# Editing a nanobody against a WYL domain protein

The target is a WYL domain-containing protein from Bacillota: MRIISKPIEMIAWFPTKNQPRPLRFRIQQPDESYQVVQVHRVQEVRKERLAGIDSFVFRCESEIDNQLQLYELKYLIRECRWLLYKM

The starting binder is a nanobody, numbered sequentially along its chain: QVQLVESGGGLVQAEGSLRLSCLVSGDVSASATLGWYRQAPGKQREFVARIIVLNGKQYADSVRGRFTISKDNSKKTLYLQMGSLQPEDTAVYYCRLVDKGDYWGQGTQVTVSS

Predicted structure:
């Protein structure tokens, strides 16, 4: 997988404790329309600390156009921001 | 710097087929959006098809089922397979890449005769 670190808009469930659960995200297109991606499965979650920045990284899969896509989502804890991290 | 060069346009009879190619050169990220737009004389440029992040494909309603977008990463080429062509498909077709910047090709003329 290659690092792309693209900012995204996320709908996630935040339980009282533990990491958030990404549910679906959207990506704005050049014509200001959106693509919606459902997170079909989260395979792994890891907590990361890089350069003093804490994050959760989610290894995910989704079926898009009848093909399985593997990717990583990152949640920057202090910034409350989501990235499409790797694909 | 990114450059886009279209080819494959020409004159074709109605109900015919044509395949457009767009050669992409330069440093392009894996998250880039690659697509096709078209402009008929006296009309505004309109969206035709694109490949988005995670390899999703989108089509304008007017071409859905008739046109197929694809890419070959090893050849750095975006394709548009156009089938069941109608005179209304006559336009200059442009390749577009959106990444850190927004890049357009010079266009290739497609003319569909009846």
């Amino acid at each position: 997988m290659r690092i792309i670190s693209k900012p995204i808009e996320m709908i996630a469930w935040f339980p009282t404790k533990n990491q958030p659960r990404p549910l679906r995200f959207r990506i704005q297109q050049p014509d200001e329309s959106y693509q919606v991606v459902q997170v079909h499965r989260v395979q792994e979650v890891r907590k990361e600390r890089l350069a003093g920045i804490d994050s959760f990284v989610f290894r995910c899969e989704s079926e898009i156009d009848n093909q399985l896509q593997l990717y990583e989502l990152k949640y920057l804890i202090r910034e409350c921001r989501w990235l499409l991290y790797k694909m | 710097q990114v450059q886009l060069v279209e080819s494959g346009g020409g004159l074709v009879q109605a109900e015919g087929s044509l395949r457009l190619s767009c050669l992409v050169s330069g440093d392009v990220s894996a998250s880039a959006t690659l697509g096709w737009y078209r402009q008929a004389p006296g009309k505004q440029r309109e969206f035709v098809a694109r490949i988005i992040v995670l390899n999703g494909k989108q089509y304008a309603d007017s071409v859905r089922g008739r046109f197929t977008i694809s890419k070959d990463n090893s050849k750095k080429t975006l394709y548009l397979q156009m089938g069941s062509l109608q005179p209304e498909d006559t336009a200059v077709y442009y390749c577009r890449l959106v990444d850190k910047g927004d890049y357009w090709g010079q266009g290739t003329q497609v003319t569909v005769s009846s």

All structures and effects described here are computed, and none has been confirmed by experiment.

1. The starting binder is the first parent, the design a mutant must beat. Its R50, in CDR2, forms a salt bridge with target D31 and a hydrogen bond to target S33. Should we expect R50L to leave binding intact or change it? Result: Change it, for the worse, according to the prediction. L50 cannot be placed with confidence. Leucine has neither charge nor a side-chain hydrogen bond donor, which probably explains the loss. The parent stays.

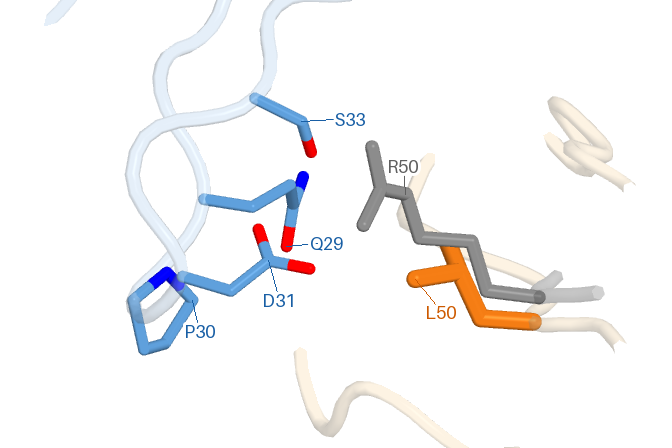
R50L is shown with the old side chain in gray, the new one in orange, and target Q29, P30, D31 and S33 in blue. In every panel, a dashed line is a polar contact in that particular model; some don't hold up in repeat predictions, and the text doesn't count them.

2. Binder S31, in CDR1, rests against target I4. Is S31D predicted to strengthen or weaken binding? Result: Neither; predicted binding stays about the same. The aspartate forms a salt bridge with target K6, while binder V53 loses touch with target L84. An exposed ion pair may only repay the cost of shedding water. The edit is not kept.

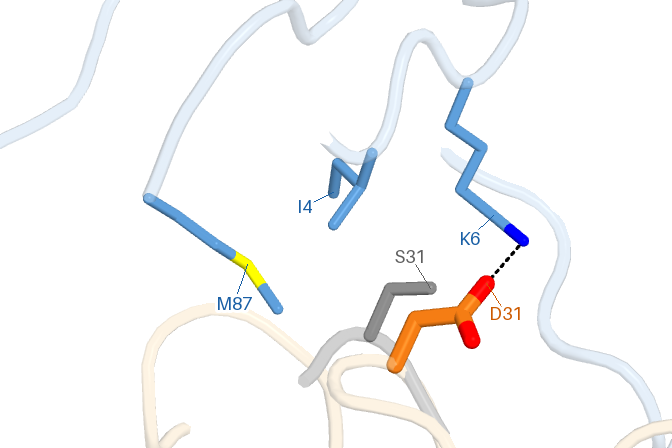
S31D is shown with target I4, K6 and M87.

3. Binder I52 lies against target Q29 and Q35, K57 has a backbone hydrogen bond to target D65, and V98, in CDR3, touches target P30. With I52Y, K57R and V98T together, would the complex be more or less stable? Result: About equally stable, as modelled. Those contacts persist, and R57 adds a salt bridge to D65. Binder T33 trades P30 for a hydrogen bond to Q29, and binder L54 reaches target F25. The edits could be individually neutral or could cancel out. None is kept.

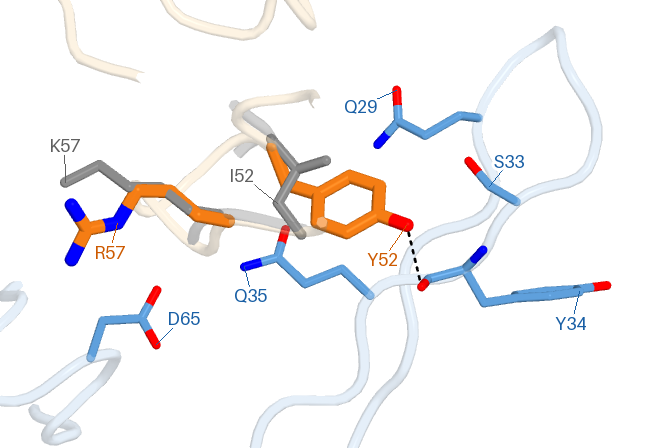
I52Y and K57R are shown with target Q29, Q35 and D65.

4. Binder T33 touches target P30, V53 sits against target I27, L84 and M87, and G56 skims target Q35, I64 and D65. After T33I, V53I and G56A, does the binder hold the target more or less avidly? Result: More avidly, the prediction suggests. I33 spans target Q29, P30 and D31. I53 keeps valine's partners and gains a backbone hydrogen bond to Q35, while A56 remains marginal. Fuller nonpolar packing may outweigh the lost contacts of binder S31 with target I4 and binder R50 with target S33, though no single edit can be credited. This mutant becomes the parent.

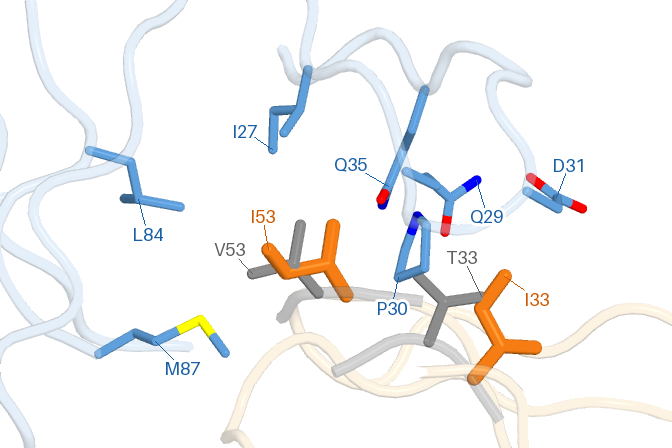
V53I and T33I are shown with target I27, Q29, P30, D31, Q35, L84 and M87.

5. Binder A32 has no lasting target contact, L54 nestles among target V37, I64, Y71 and M87, and V98 touches target P30. How would you rate A32M, L54M and V98F as a combined change? Result: Most likely harmful to predicted binding. M32 finds no partner, M54 loses M87, and F98 adds target D31, while binder I33 slips off target Q29. Flexible methionine may fit the hydrophobic patch less well than leucine, but any of the edits could be responsible. All are dropped.

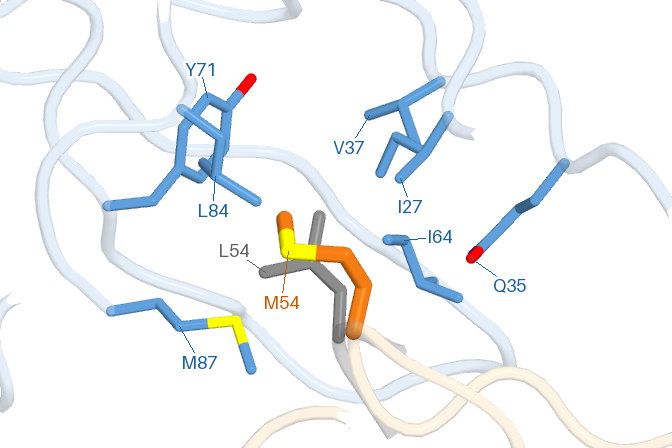
L54M is shown with target V37, I64, Y71 and M87.

6. Binder V28, in CDR1, only grazes target R2. If we need a binder at least as good as the parent, does V28Y clear that bar? Result: Yes, it roughly matches the parent in predicted binding. Backbone hydrogen bonds appear from Y28 to R2 and from binder I53 to target Q29, and binder V98 reaches target D31. These additions do not explain the flat outcome. The parent stays.

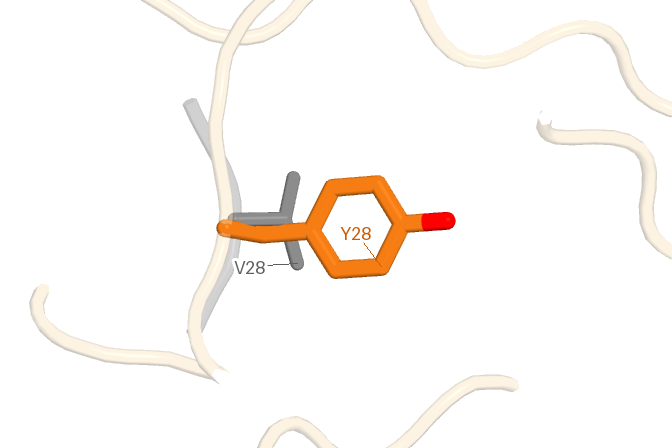
V28Y is shown alone, with no target residue near enough to draw.

7. Binder S31 now brushes target P30 and M87, R50 pairs with target D31, and I53 contacts target I27, Q35, L84 and M87. Should we expect S31Y, R50L and I53L to preserve binding or change it? Result: Change it, with a predicted decline. Y31 leans on target K6, but L50 holds nothing steadily, L53 loses L84, and binder N55 lets go of target Q69. The missing salt bridge is a likely contributor, since R50L also did worse alone. The edits are discarded.

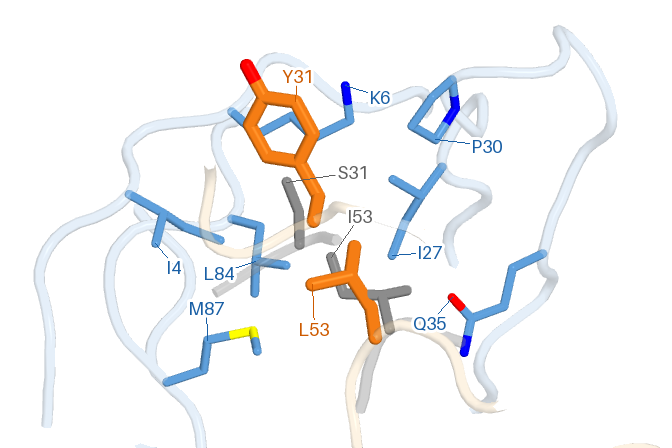
I53L and S31Y are shown with target K6, I27, Q35, L84 and M87.

8. Binder S31 has only its faint contact with target P30 and M87. Is S31V predicted to strengthen or weaken binding? Result: Predicted to strengthen it. V31 lightly touches target I4, K6 and P30. Binder I53 gains a backbone hydrogen bond to target Q29 but leaves target L84, and binder V98 reaches target D31. The same gains accompanied the neutral V28Y, so they hardly settle the cause. A small branched side chain may suit this partly nonpolar edge or steady CDR1. This mutant is the new parent.

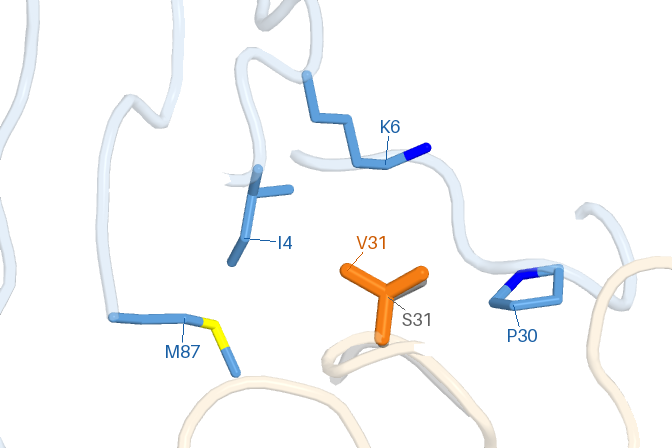
S31V is shown with target I4, K6, P30 and M87.

9. Binder I52 lies against target Q29 and Q35. If I52T went in, would the complex be more or less stable? Result: More stable, as computed. T52 keeps both neighbors and hydrogen bonds to Q35. Binder I53 shifts toward target P30, giving up target I27 and its backbone bond to Q35, while binder L54 exchanges target I64 for F25 and I27. Threonine probably suits the glutamines because it stays compact and branched while offering their amides a hydroxyl. The edit is carried forward.

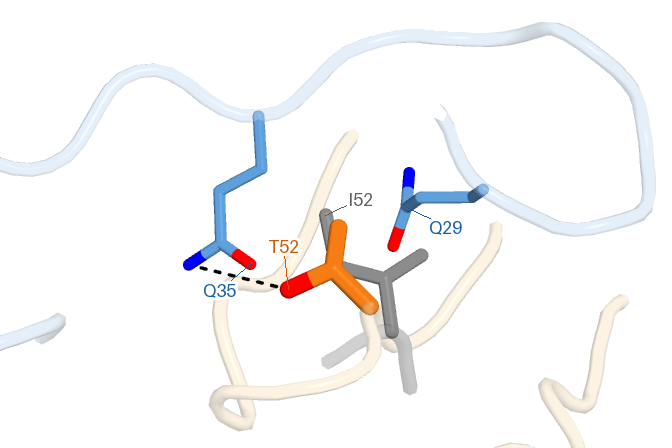
I52T is shown with target Q29 and Q35.

10. Binder I53 now contacts target K6, Q29, P30 and M87, N55 hydrogen bonds to target Q69, and A56 rests on target Q35. After I53T, N55A and A56L, is binding more or less avid? Result: Less avid, going by the prediction. T53 adds a hydrogen bond to Q29 but loses K6 and P30. A55 touches Q69 without bonding, and L56 meets target I64 instead of Q35. Binder T52, L54 and Q58 also shed contacts, suggesting a broadly disturbed CDR2, though the blame cannot be divided. The parent stays.

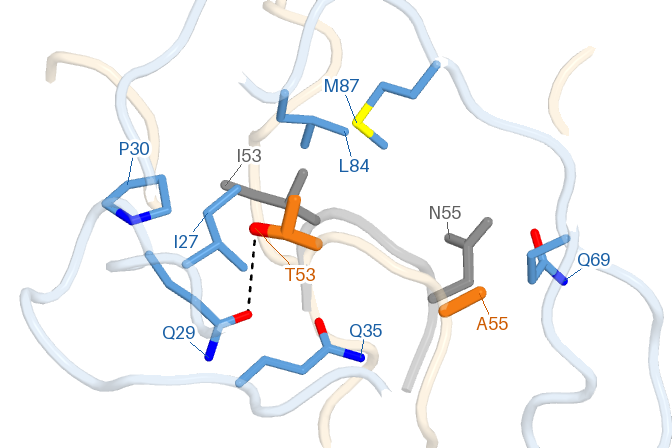
I53T and N55A are shown with target Q29, P30, Q69 and M87.

11. Binder Q58 hydrogen bonds to the backbone of target Y34. How would you rate Q58N? Result: Harmful to predicted binding, most likely. N58 makes no lasting contact, binder R50 loses its bond to target S33, and binder A56 parts from target Q35. Asparagine has the same amide on a chain one carbon shorter, and apparently cannot reach. Q58 is retained.

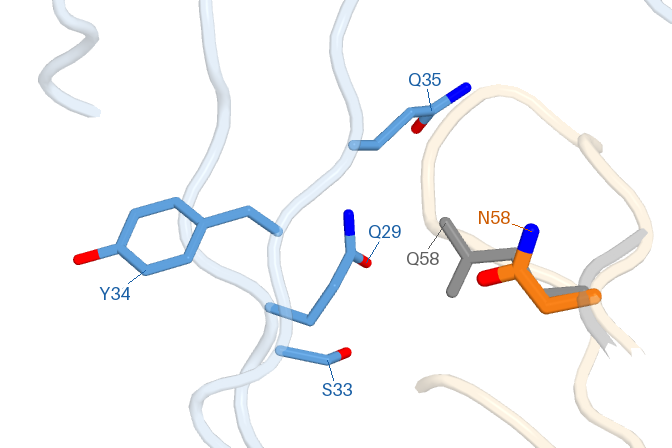
Q58N is shown with target S33, Y34 and Q35.

12. Binder D99, in CDR3, makes glancing contact with target P30. Is a D99Q mutant at least as good as the parent? Result: Yes, its predicted binding is about equal. Q99 is just as peripheral, although binder I53 loses P30. The negative charge seems to matter little here. The edit is not adopted.

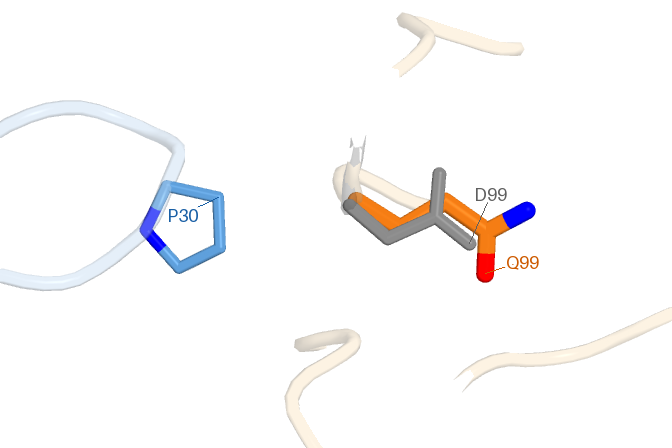
D99Q is shown with target P30.

13. Binder L54 sits among target F25, I27, V37, Y71, L84 and M87, with a backbone hydrogen bond to target Q35. Should we expect L54F to leave binding intact or change it? Result: Change it, with a large predicted loss. F54 newly touches target I64 and Q69 but loses I27 and the backbone bond. Neighboring binder I53 comes away from target K6, Q29 and P30. The rigid ring is probably too bulky for the site and displaces the loop. Leucine stays.

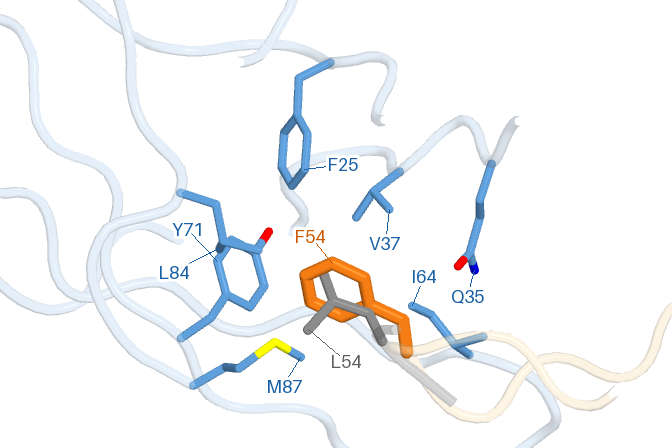
L54F is shown with target F25, Q35, V37, I64, Y71, L84 and M87.

14. Binder V31 now rests on target I4, T52 touches target Q29 and bonds to Q35, and D99 skims target P30. Are V31S, T52H and D99Y together predicted to strengthen or weaken binding? Result: Predicted to weaken it greatly. S31 still touches I4, H52 bonds to Q29 but abandons Q35, and Y99 has no steady partner. Binder I53 loses P30 and its bond to Q29, and binder R50 loses its bond to target S33. Undoing two earlier gains plausibly accounts for much of this, but the edits are not separated. None is kept.

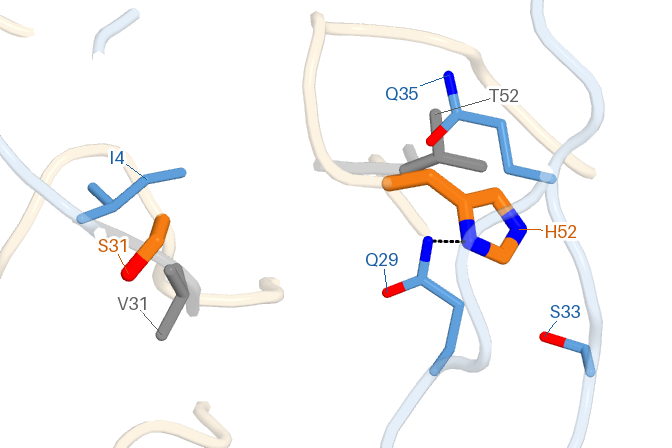
T52H and V31S are shown with target I4, Q29 and Q35.

15. Binder I33 covers target Q29, P30 and D31. With I33V, would the complex be more or less stable? Result: About equally stable in the prediction. V33 covers the same residues, so the smaller branched side chain seems sufficient, even though binder I53 loses packing against target Q29, P30 and M87. The parent keeps I33.

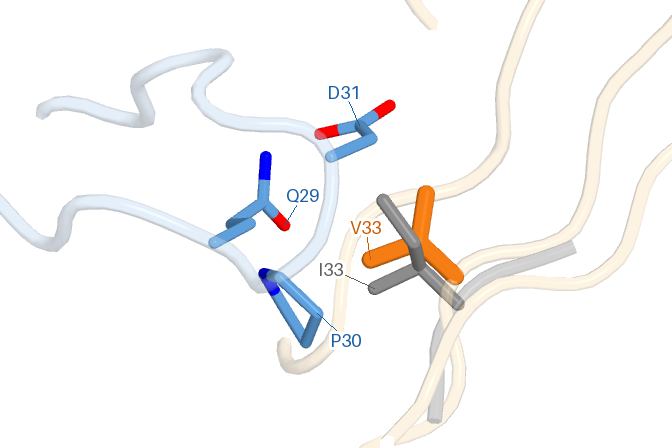
I33V is shown with target Q29, P30 and D31.

16. Binder R50 forms its salt bridge with target D31, and both touches and bonds to target S33. After R50M, is binding more or less avid? Result: Far less avid, as modelled. M50 merely grazes D31, while binder A56 and Q58 lose their holds on target Q35 and Y34. Methionine offers length without charge. Together with R50L, this suggests that arginine's charged, hydrogen-bonding tip is what counts. R50 stays.

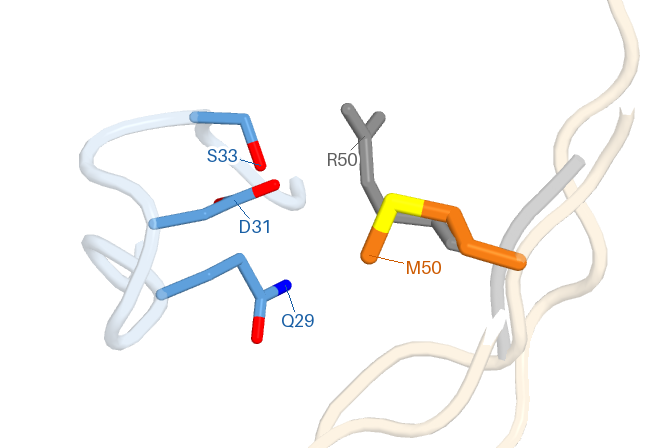
R50M is shown with target Q29, D31 and S33.

17. Binder K57 has a backbone hydrogen bond to target D65. How would you rate K57R on its own? Result: Most likely neutral for predicted binding. R57 keeps that bond and adds a salt bridge, packing and a hydrogen bond to the D65 backbone. Competition from water and the cost of ordering a long side chain may cancel the gain. The edit is not kept.

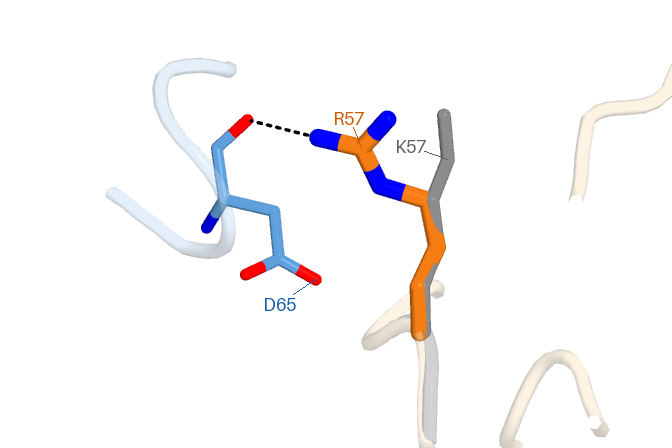
K57R is shown with target D65.

The best design is the mutant from trial 9, which carries S31V, T33I, I52T, V53I and G56A. Its interface is modelled with confidence, and it is predicted to bind far better than the starting nanobody.

Final sequence: QVQLVESGGGLVQAEGSLRLSCLVSGDVSAVAILGWYRQAPGKQREFVARITILNAKQYADSVRGRFTISKDNSKKTLYLQMGSLQPEDTAVYYCRLVDKGDYWGQGTQVTVSS

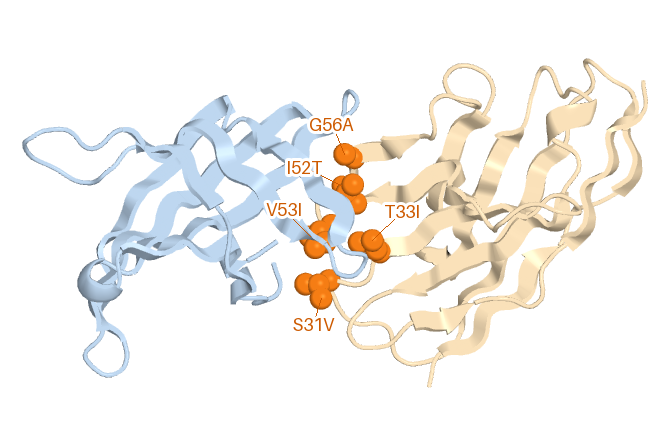
The final complex is shown with the target in pale blue, the binder in pale orange, and side chains that differ from the start as orange spheres.

For this target, the predictions favor an interface carried by CDR2. They favor arginine at binder position 50 to engage target D31 and S33, threonine at 52 beside target Q29 and Q35, and leucine at 54 in the hydrophobic site formed by target F25, I27, V37, Y71, L84 and M87. Position 58 needs glutamine's reach to the backbone of target Y34. Isoleucine at 53, asparagine at 55 and alanine at 56 also belong to the best design, though they were only varied alongside other edits.

In CDR1, the predictions favor branched nonpolar side chains: valine at 31 near target I4, and isoleucine or valine at 33 over target P30. They argue against nonpolar replacements at 50, phenylalanine at 54 and a shorter amide at 58. Extra salt bridges from binder positions 31 and 57, like the single edits at 28 and 99, bring no clear predicted gain.